Scientist: We are looking at an antibody Fv, one heavy and one light variable domain, against a bacterial gluconokinase, an enzyme that uses ATP to phosphorylate gluconate.
Target sequence: MIIVVMGVSGTGKSTVGGSLSDQLGLPFIDADDFHPEVNKAKMQSGTALTDEDRWPWLQTLASELARYEQQKGVVLACSALKESYRKILSANNTLPIKWVVLTGSFELLSARLSARVNHFFDGRLLKTQLDTLEVPGYGIKIDVEKPITAVIQCAEAYVNQQS
Starting antibody, heavy then light: VH: DVQLVESGGGLVQPGGSLRLSCTVSGITVSDYYMTWVRQAPGKGLEYIGYIKVSDVTNYADSVKGRFTISKDTSKNTVYLQMNSLRAEDTAVYYCARETHSLPEIVLWGQGTLVTVSS VL: DIQMTQSPSTLSASVGDRVTITCQSSQNLLGYQYLSWYQQKPGKAPKLLIYWASTLESGVPSRFSGSGSGTEFTLTISSLQPDDFATYYCAGNLEGEPVTFGQGTKLEIK
Where does the antibody sit, and how should I number it?

Colleague: Count sequentially along each chain. In the model, the heavy chain covers target Asp22, Pro27 to Ile29, Asp33 and Phe34, with Lys72 at the edge. Heavy Lys52 forms a salt bridge with Asp33, and heavy His100 reaches Gly18, Ser21, Asp22, Pro27 and Phe28. The light chain covers Thr11, Thr15, Ala115, Arg116 and Ile148, largely through its first loop and Trp52. Structures and outcomes alike are computed; no experiment has tested any of them.

Scientist: The first mutant carries two substitutions: heavy lysine 52 to tyrosine and light tyrosine 32 to arginine. Does predicted binding to the target go down?

Colleague: Yes, the prediction puts it far down, so the starting antibody remains the working design. Heavy Lys52, in the second loop, pairs with Asp33; light Tyr32, in the first, hydrogen-bonds to the backbone of Thr11 and packs on Thr15 and Ile148. The model finds no reliable placement for the mutant, so its new contacts can't be read. One likely factor is that tyrosine has no positive charge to offer Asp33.

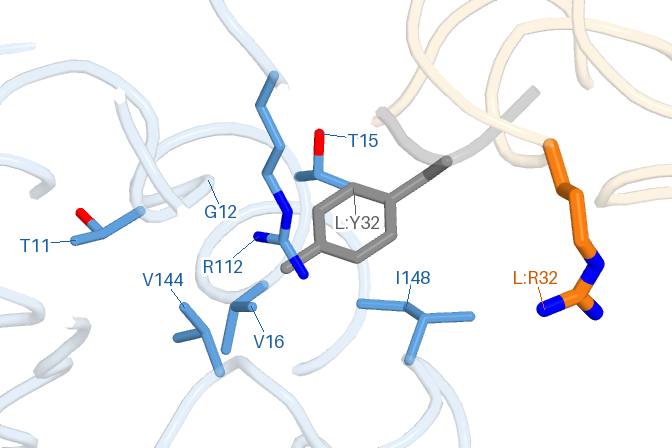
Light tyrosine 32 to arginine, laid onto the earlier design's pose, with the old side chain gray, the new one orange and target residues including Thr11, Thr15, Arg112 and Ile148 blue. Here and below, any dashes link polar atoms that lie close in one sampled model; the text counts only contacts that most of the models share.

Scientist: In what direction, if any, would light leucine 30 to aspartate plus light tyrosine 32 to leucine move predicted binding?

Colleague: No clear direction; it is predicted to stay about level, and the working design is unchanged. Leu30 packs on Ala115 and Arg116, whereas Asp30 makes no lasting contact. Leu32 loses the hydrogen bond to Thr11 and only grazes Gly12 and Thr15. The contacts don't explain why so much loss costs so little.

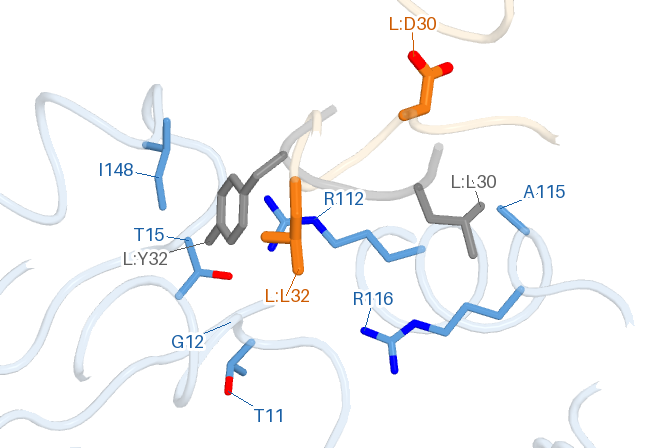
Light leucine 30 to aspartate and tyrosine 32 to leucine, near target Thr11, Thr15, Ala115, Arg116 and Ile148.

Scientist: Following heavy aspartate 31 to glutamine, heavy valine 56 to threonine and light tyrosine 32 to phenylalanine, how does the mutant compare with the working design?

Colleague: It is predicted to bind worse, so it is not carried forward. Heavy Asp31, in the first loop, packs on Pro27 and forms a salt bridge with Lys72; Gln31 merely brushes Pro27. Thr56 still packs on Asp33, but neighboring heavy Ser54 no longer does. Light Phe32 gives up the Thr11 hydrogen bond yet packs more widely, on Gly12, Thr15, Val16, Arg112 and Ile148. With gains and losses mixed, the contacts don't single out a cause.

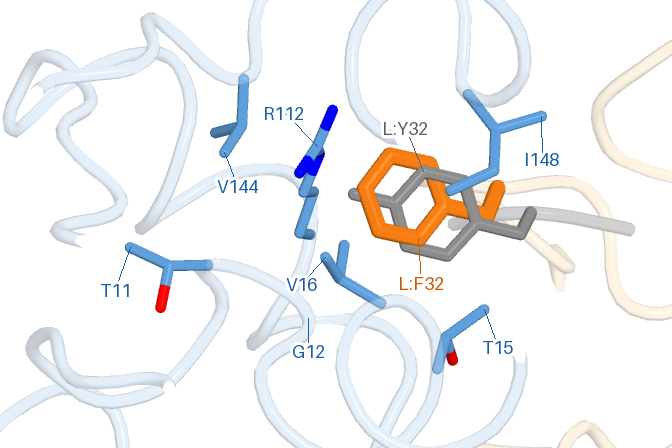
Light tyrosine 32 to phenylalanine, near target Thr11, Gly12, Thr15, Val16, Arg112 and Ile148.

Scientist: True or false: heavy tyrosine 33 to glutamine, heavy serine 54 to arginine and light asparagine 28 to serine together make a weaker predicted binder?

Colleague: True; it is predicted to be far weaker, and the working design stays. Heavy Tyr33 packs on Phe28, but Gln33 holds nothing steadily. Ser54 hydrogen-bonds to Asp33 and packs on it and Phe34; Arg54 keeps only Phe34. The heavy Asp31 salt bridge with Lys72 also goes, as does light residue 28's faint touch on Ala115. Arginine's bulk may suit the space beside Asp33 poorly, though three substitutions came together.

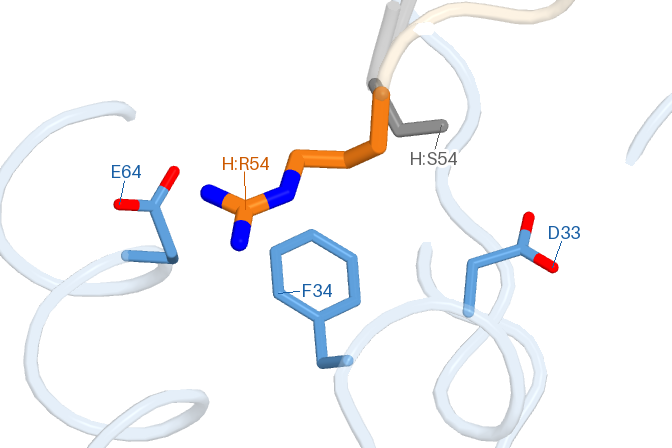
Heavy serine 54 to arginine, near target Asp33, Phe34 and Glu64.

Scientist: Is predicted binding diminished by three substitutions in the third heavy loop: arginine 97 to histidine, histidine 100 to leucine and serine 101 to leucine?

Colleague: Yes, severely, by prediction; the working design is kept. His100 packs on Gly18, Pro27 and Phe28, hydrogen-bonds to Ser21, and makes a backbone hydrogen bond to Asp22. Ser101 packs on Ser19, while Arg97 has no steady contact. No trustworthy pose emerges for the mutant. Leucine at 101 may be too large and greasy for serine's place, but the set doesn't isolate it.

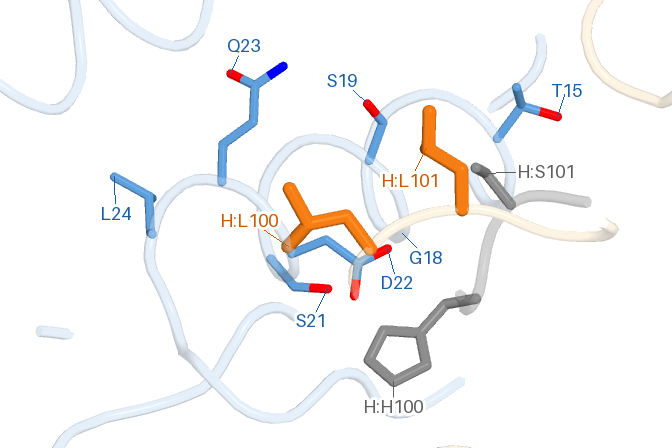
Heavy histidine 100 to leucine and serine 101 to leucine, laid onto the earlier design's pose, near target Gly18, Ser19, Ser21 and Asp22.

Scientist: Take heavy aspartate 31 to asparagine, light tyrosine 32 to valine and light leucine 94 to phenylalanine. Does predicted binding go down?

Colleague: No, it is predicted to stay about level, which leaves the working design in place. Asn31 loses the salt bridge with Lys72 and only skims Pro27, and light Val32 makes no steady contact. Light Phe94, in the third loop, packs on Arg116, which Leu94 does not reach. That new aromatic contact may offset some of the loss, but this is only an inference.

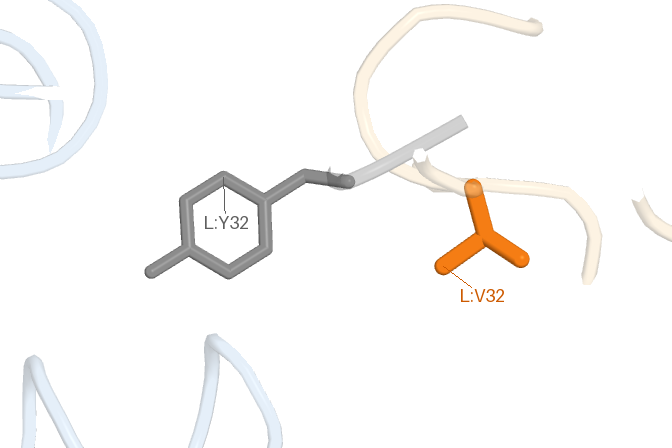
Light tyrosine 32 to valine, with the old binder laid onto the new pose and no target residue close enough to be drawn.

Scientist: In what direction would heavy tyrosine 33 to isoleucine, light asparagine 28 to leucine and light tyrosine 34 to valine move predicted binding?

Colleague: None to speak of; the prediction is about level, and the working design carries on. Ile33 loses Phe28, and Val34 loses both packing and a hydrogen bond at Thr15. Leu28 now packs on Ala115. Elsewhere, heavy Ser101 gains backbone and side-chain hydrogen bonds to Asp22, light Glu95 gains one to Ser14, and heavy His100 loses Ser21. The new polar contacts may compensate for the lost ones.

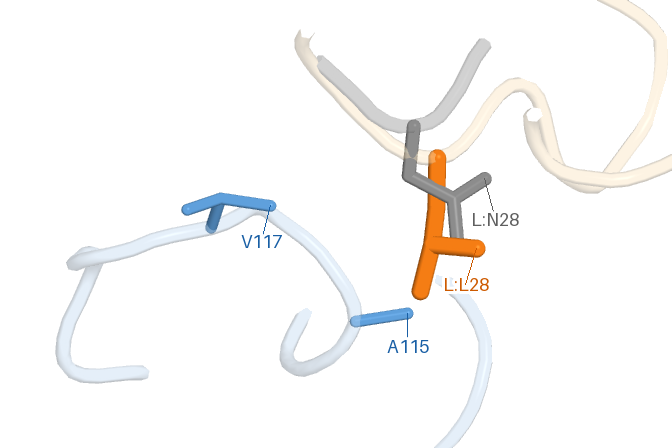
Light asparagine 28 to leucine, near target Ala115 and Val117.

Scientist: Following heavy arginine 97 to lysine and light tryptophan 52 to asparagine, how does the mutant compare?

Colleague: It is predicted to bind comparably, so nothing is carried forward. Trp52, in the second light loop, packs on Thr15, Ser19, Ile148 and Ile152; Asn52 keeps none of this. Residue 97 lacks a steady contact either way. Heavy Ser101 gains a hydrogen bond to the backbone of Ser19, but the contacts don't really explain how such a large aromatic surface goes unmissed.

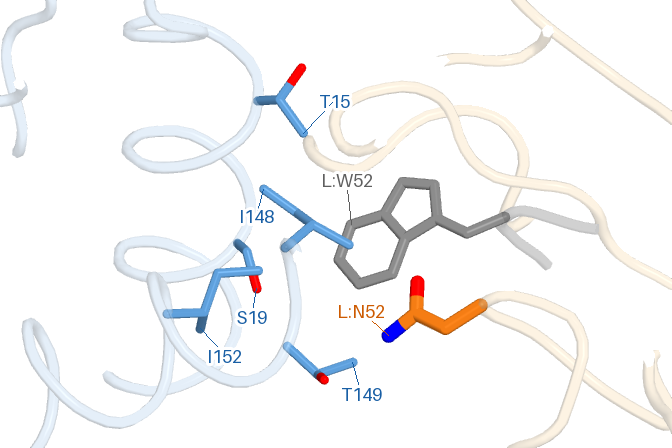
Light tryptophan 52 to asparagine, near target Thr15, Ser19, Ile148, Thr149 and Ile152.

Scientist: True or false: heavy serine 54 to arginine with light asparagine 28 to phenylalanine makes a weaker predicted binder?

Colleague: True, and again the predicted drop is large; the working design holds. Phe28 improves on asparagine's slight touch by packing on Ala115. Arg54 keeps Phe34 but loses the packing and hydrogen bond at Asp33. Since arginine's charge should suit Asp33, its size is a more plausible problem than its charge, though light residue 28 changes here too.

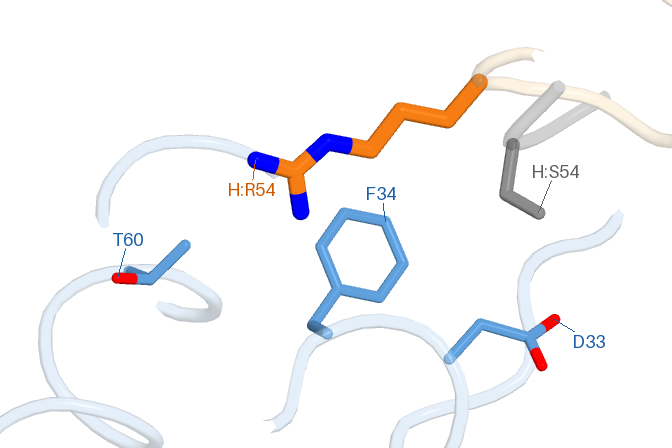
Heavy serine 54 to arginine, near target Asp33, Phe34 and Thr60.

Scientist: Is predicted binding diminished by heavy histidine 100 to phenylalanine, light glycine 31 to tyrosine and light tyrosine 32 to leucine?

Colleague: No, it is predicted to be better, and this mutant becomes the working design. Phe100 gives up the Ser21 hydrogen bond but packs on Gly18, Ser21, Asp22, Pro27 and Phe28, keeping its backbone hydrogen bond to Asp22. Light Tyr31 packs on Arg112, where glycine has no side chain to offer. Leu32 keeps Thr15 and Ile148 without the Thr11 hydrogen bond. Heavy Ser101 gains backbone and side-chain hydrogen bonds to Asp22, while light Trp52 loses Ile148. Added aromatic surface may help, but the three substitutions can't be separated.

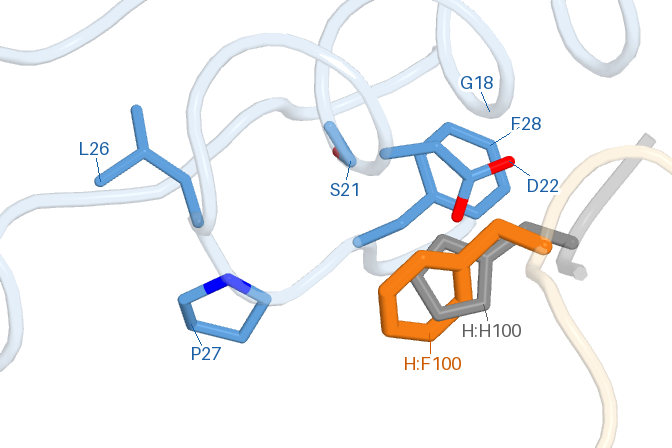
Heavy histidine 100 to phenylalanine, near target Gly18, Ser21, Asp22, Pro27 and Phe28.

Scientist: From this new working design, take heavy serine 54 to threonine, heavy threonine 99 to leucine and light proline 98 to leucine. Does predicted binding go down?

Colleague: Yes, far down by prediction, so all three are dropped. Thr54 keeps Asp33 and Phe34 and adds Ile29. Leu99 still packs on Asp22, and light residue 98 has no steady contact before or after. Heavy Arg97 gains a salt bridge with Asp22, but Phe100 loses its packing on Ser21 and Asp22 and its backbone hydrogen bond to Asp22. That disturbance in the third heavy loop may be the cost.

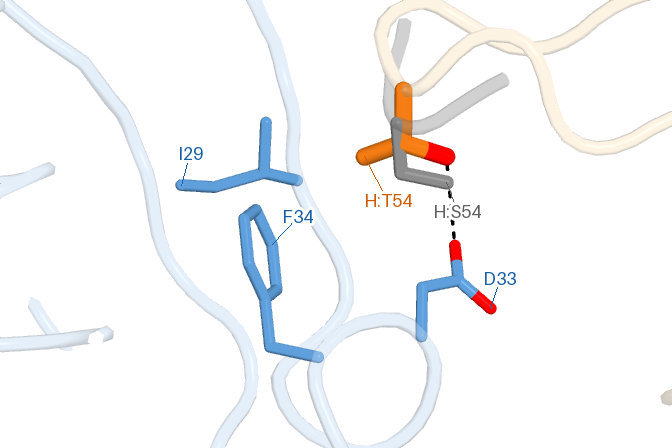
Heavy serine 54 to threonine, near target Ile29, Asp33 and Phe34.

Scientist: In what direction would heavy tyrosine 33 to valine plus heavy threonine 99 to lysine move predicted binding?

Colleague: Downward, by prediction, and the working design stands. Tyr33 now only grazes Phe28, and Val33 loses even that. Lys99 packs on Asp22 and adds a salt bridge with it. However, Phe100 loses Phe28 and its backbone hydrogen bond to Asp22, and Ser101 loses its own backbone hydrogen bond there. Light Leu30 gains Arg112 and Trp52 gains Thr15. The new charge pair may not repay what its neighbors lose.

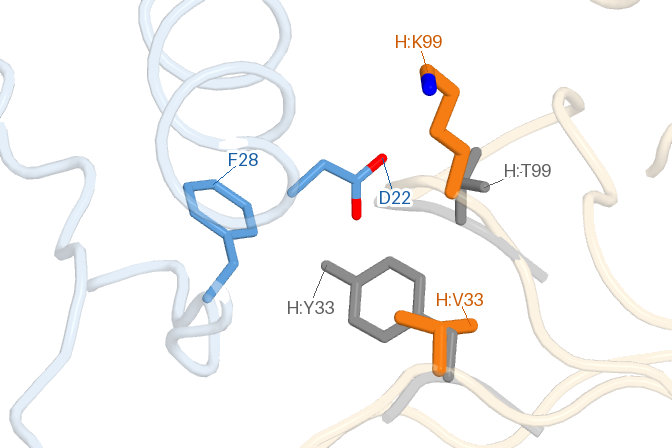
Heavy threonine 99 to lysine and tyrosine 33 to valine, near target Asp22 and Phe28.

Scientist: Following heavy lysine 52 to aspartate, heavy valine 56 to proline and light leucine 32 to phenylalanine, how does the mutant compare?

Colleague: It is predicted to bind far worse and is set aside. In the working design, Lys52 pairs with Asp33, Val56 packs on Asp33, and light Leu32 packs on Thr15 and Ile148. The mutant has no dependable pose to read. Aspartate at 52 would set a negative charge against Asp33, a likely source of repulsion.

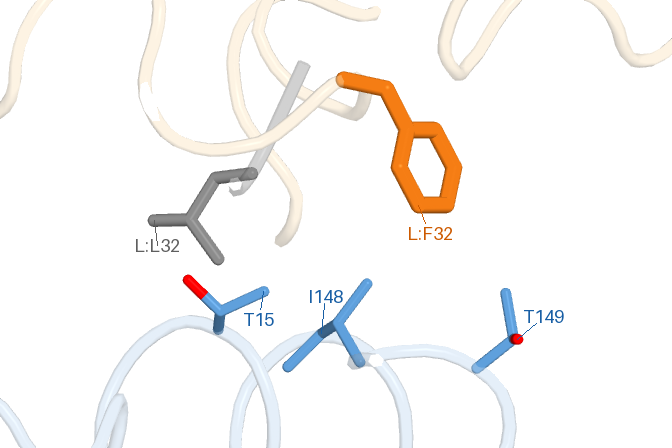
Light leucine 32 to phenylalanine, laid onto the earlier design's pose, near target Thr15, Ile148 and Thr149.

Scientist: True or false: heavy serine 54 to threonine with heavy glutamate 98 to glutamine makes a weaker predicted binder?

Colleague: False; it is predicted to be a better one, and it becomes the working design. Thr54 keeps the hydrogen bond to Asp33 and its packing on Asp33 and Phe34, and adds Ile29. Residue 98 has no steady contact in either form. Ser101 gains packing on Ser19, light Leu30 gains Arg112, and heavy Glu104 no longer sits close to the like-charged Asp22. Threonine's extra methyl group may help at Ile29, though the pair isn't separated.

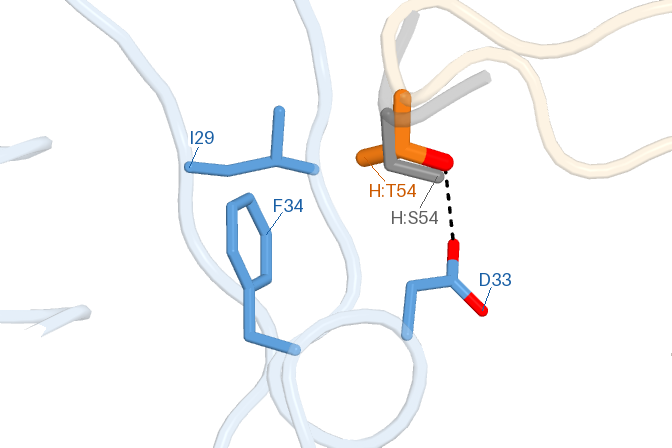
Heavy serine 54 to threonine, near target Ile29, Asp33 and Phe34.

Scientist: Is predicted binding diminished by heavy aspartate 31 to proline and heavy tyrosine 33 to phenylalanine?

Colleague: Yes, greatly, by prediction; neither is kept. Asp31 holds the salt bridge with Lys72, and Tyr33 barely meets Phe28. The mutant's pose is too uncertain to read. Proline's rigidity may disturb the first heavy loop, but the two substitutions came together.

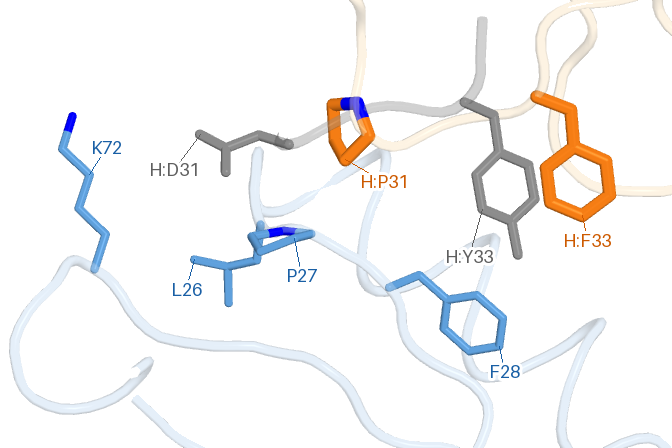
Heavy aspartate 31 to proline and tyrosine 33 to phenylalanine, near target Leu26, Pro27, Phe28 and Lys72.

Scientist: So which design finishes best?

Colleague: The one with heavy Thr54 and Gln98, built on heavy Phe100 and light Tyr31 and Leu32. It is predicted to bind better than the starting antibody.
Final antibody, heavy then light: VH: DVQLVESGGGLVQPGGSLRLSCTVSGITVSDYYMTWVRQAPGKGLEYIGYIKVTDVTNYADSVKGRFTISKDTSKNTVYLQMNSLRAEDTAVYYCARQTFSLPEIVLWGQGTLVTVSS VL: DIQMTQSPSTLSASVGDRVTITCQSSQNLLYLQYLSWYQQKPGKAPKLLIYWASTLESGVPSRFSGSGSGTEFTLTISSLQPDDFATYYCAGNLEGEPVTFGQGTKLEIK

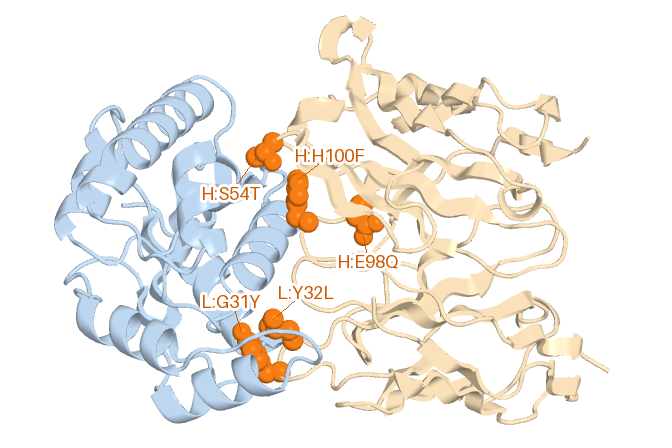
The whole final complex, with the target pale blue, the binder pale orange and the side chains that differ from the start shown as orange spheres.

Scientist: What does this target want from a binder?

Colleague: The predictions favor a positive charge at heavy 52 facing Asp33: both replacements of Lys52 fall far, though always in company. At heavy 54 they favor a small hydroxyl side chain, with threonine reaching Ile29, and they disfavor arginine.

In the third heavy loop, they favor threonine at 99, aromatic phenylalanine at 100 against Pro27 and Phe28, and small, polar serine at 101 near Ser19 and Asp22. Leucine or lysine at 99 comes with lost Phe100 contacts.

Heavy Asp31 can pair with Lys72, but asparagine holds level in one combination, so that charge looks helpful rather than essential; proline is best avoided. Heavy 33 tolerates isoleucine in one mixture.

On the light chain, Tyr31 packs on Arg112, and in the final model its side chain also hydrogen-bonds to the backbone of Gly10, Thr11 and Gly12. Leucine suits position 32 without being strictly required. Trp52 and Tyr34 add contacts, yet each can be replaced in a mutant that stays level. Light Glu95 forms a salt bridge with Arg116 in the final model, but no substitution tests it. Most changes came in groups, so these are leanings, not rules.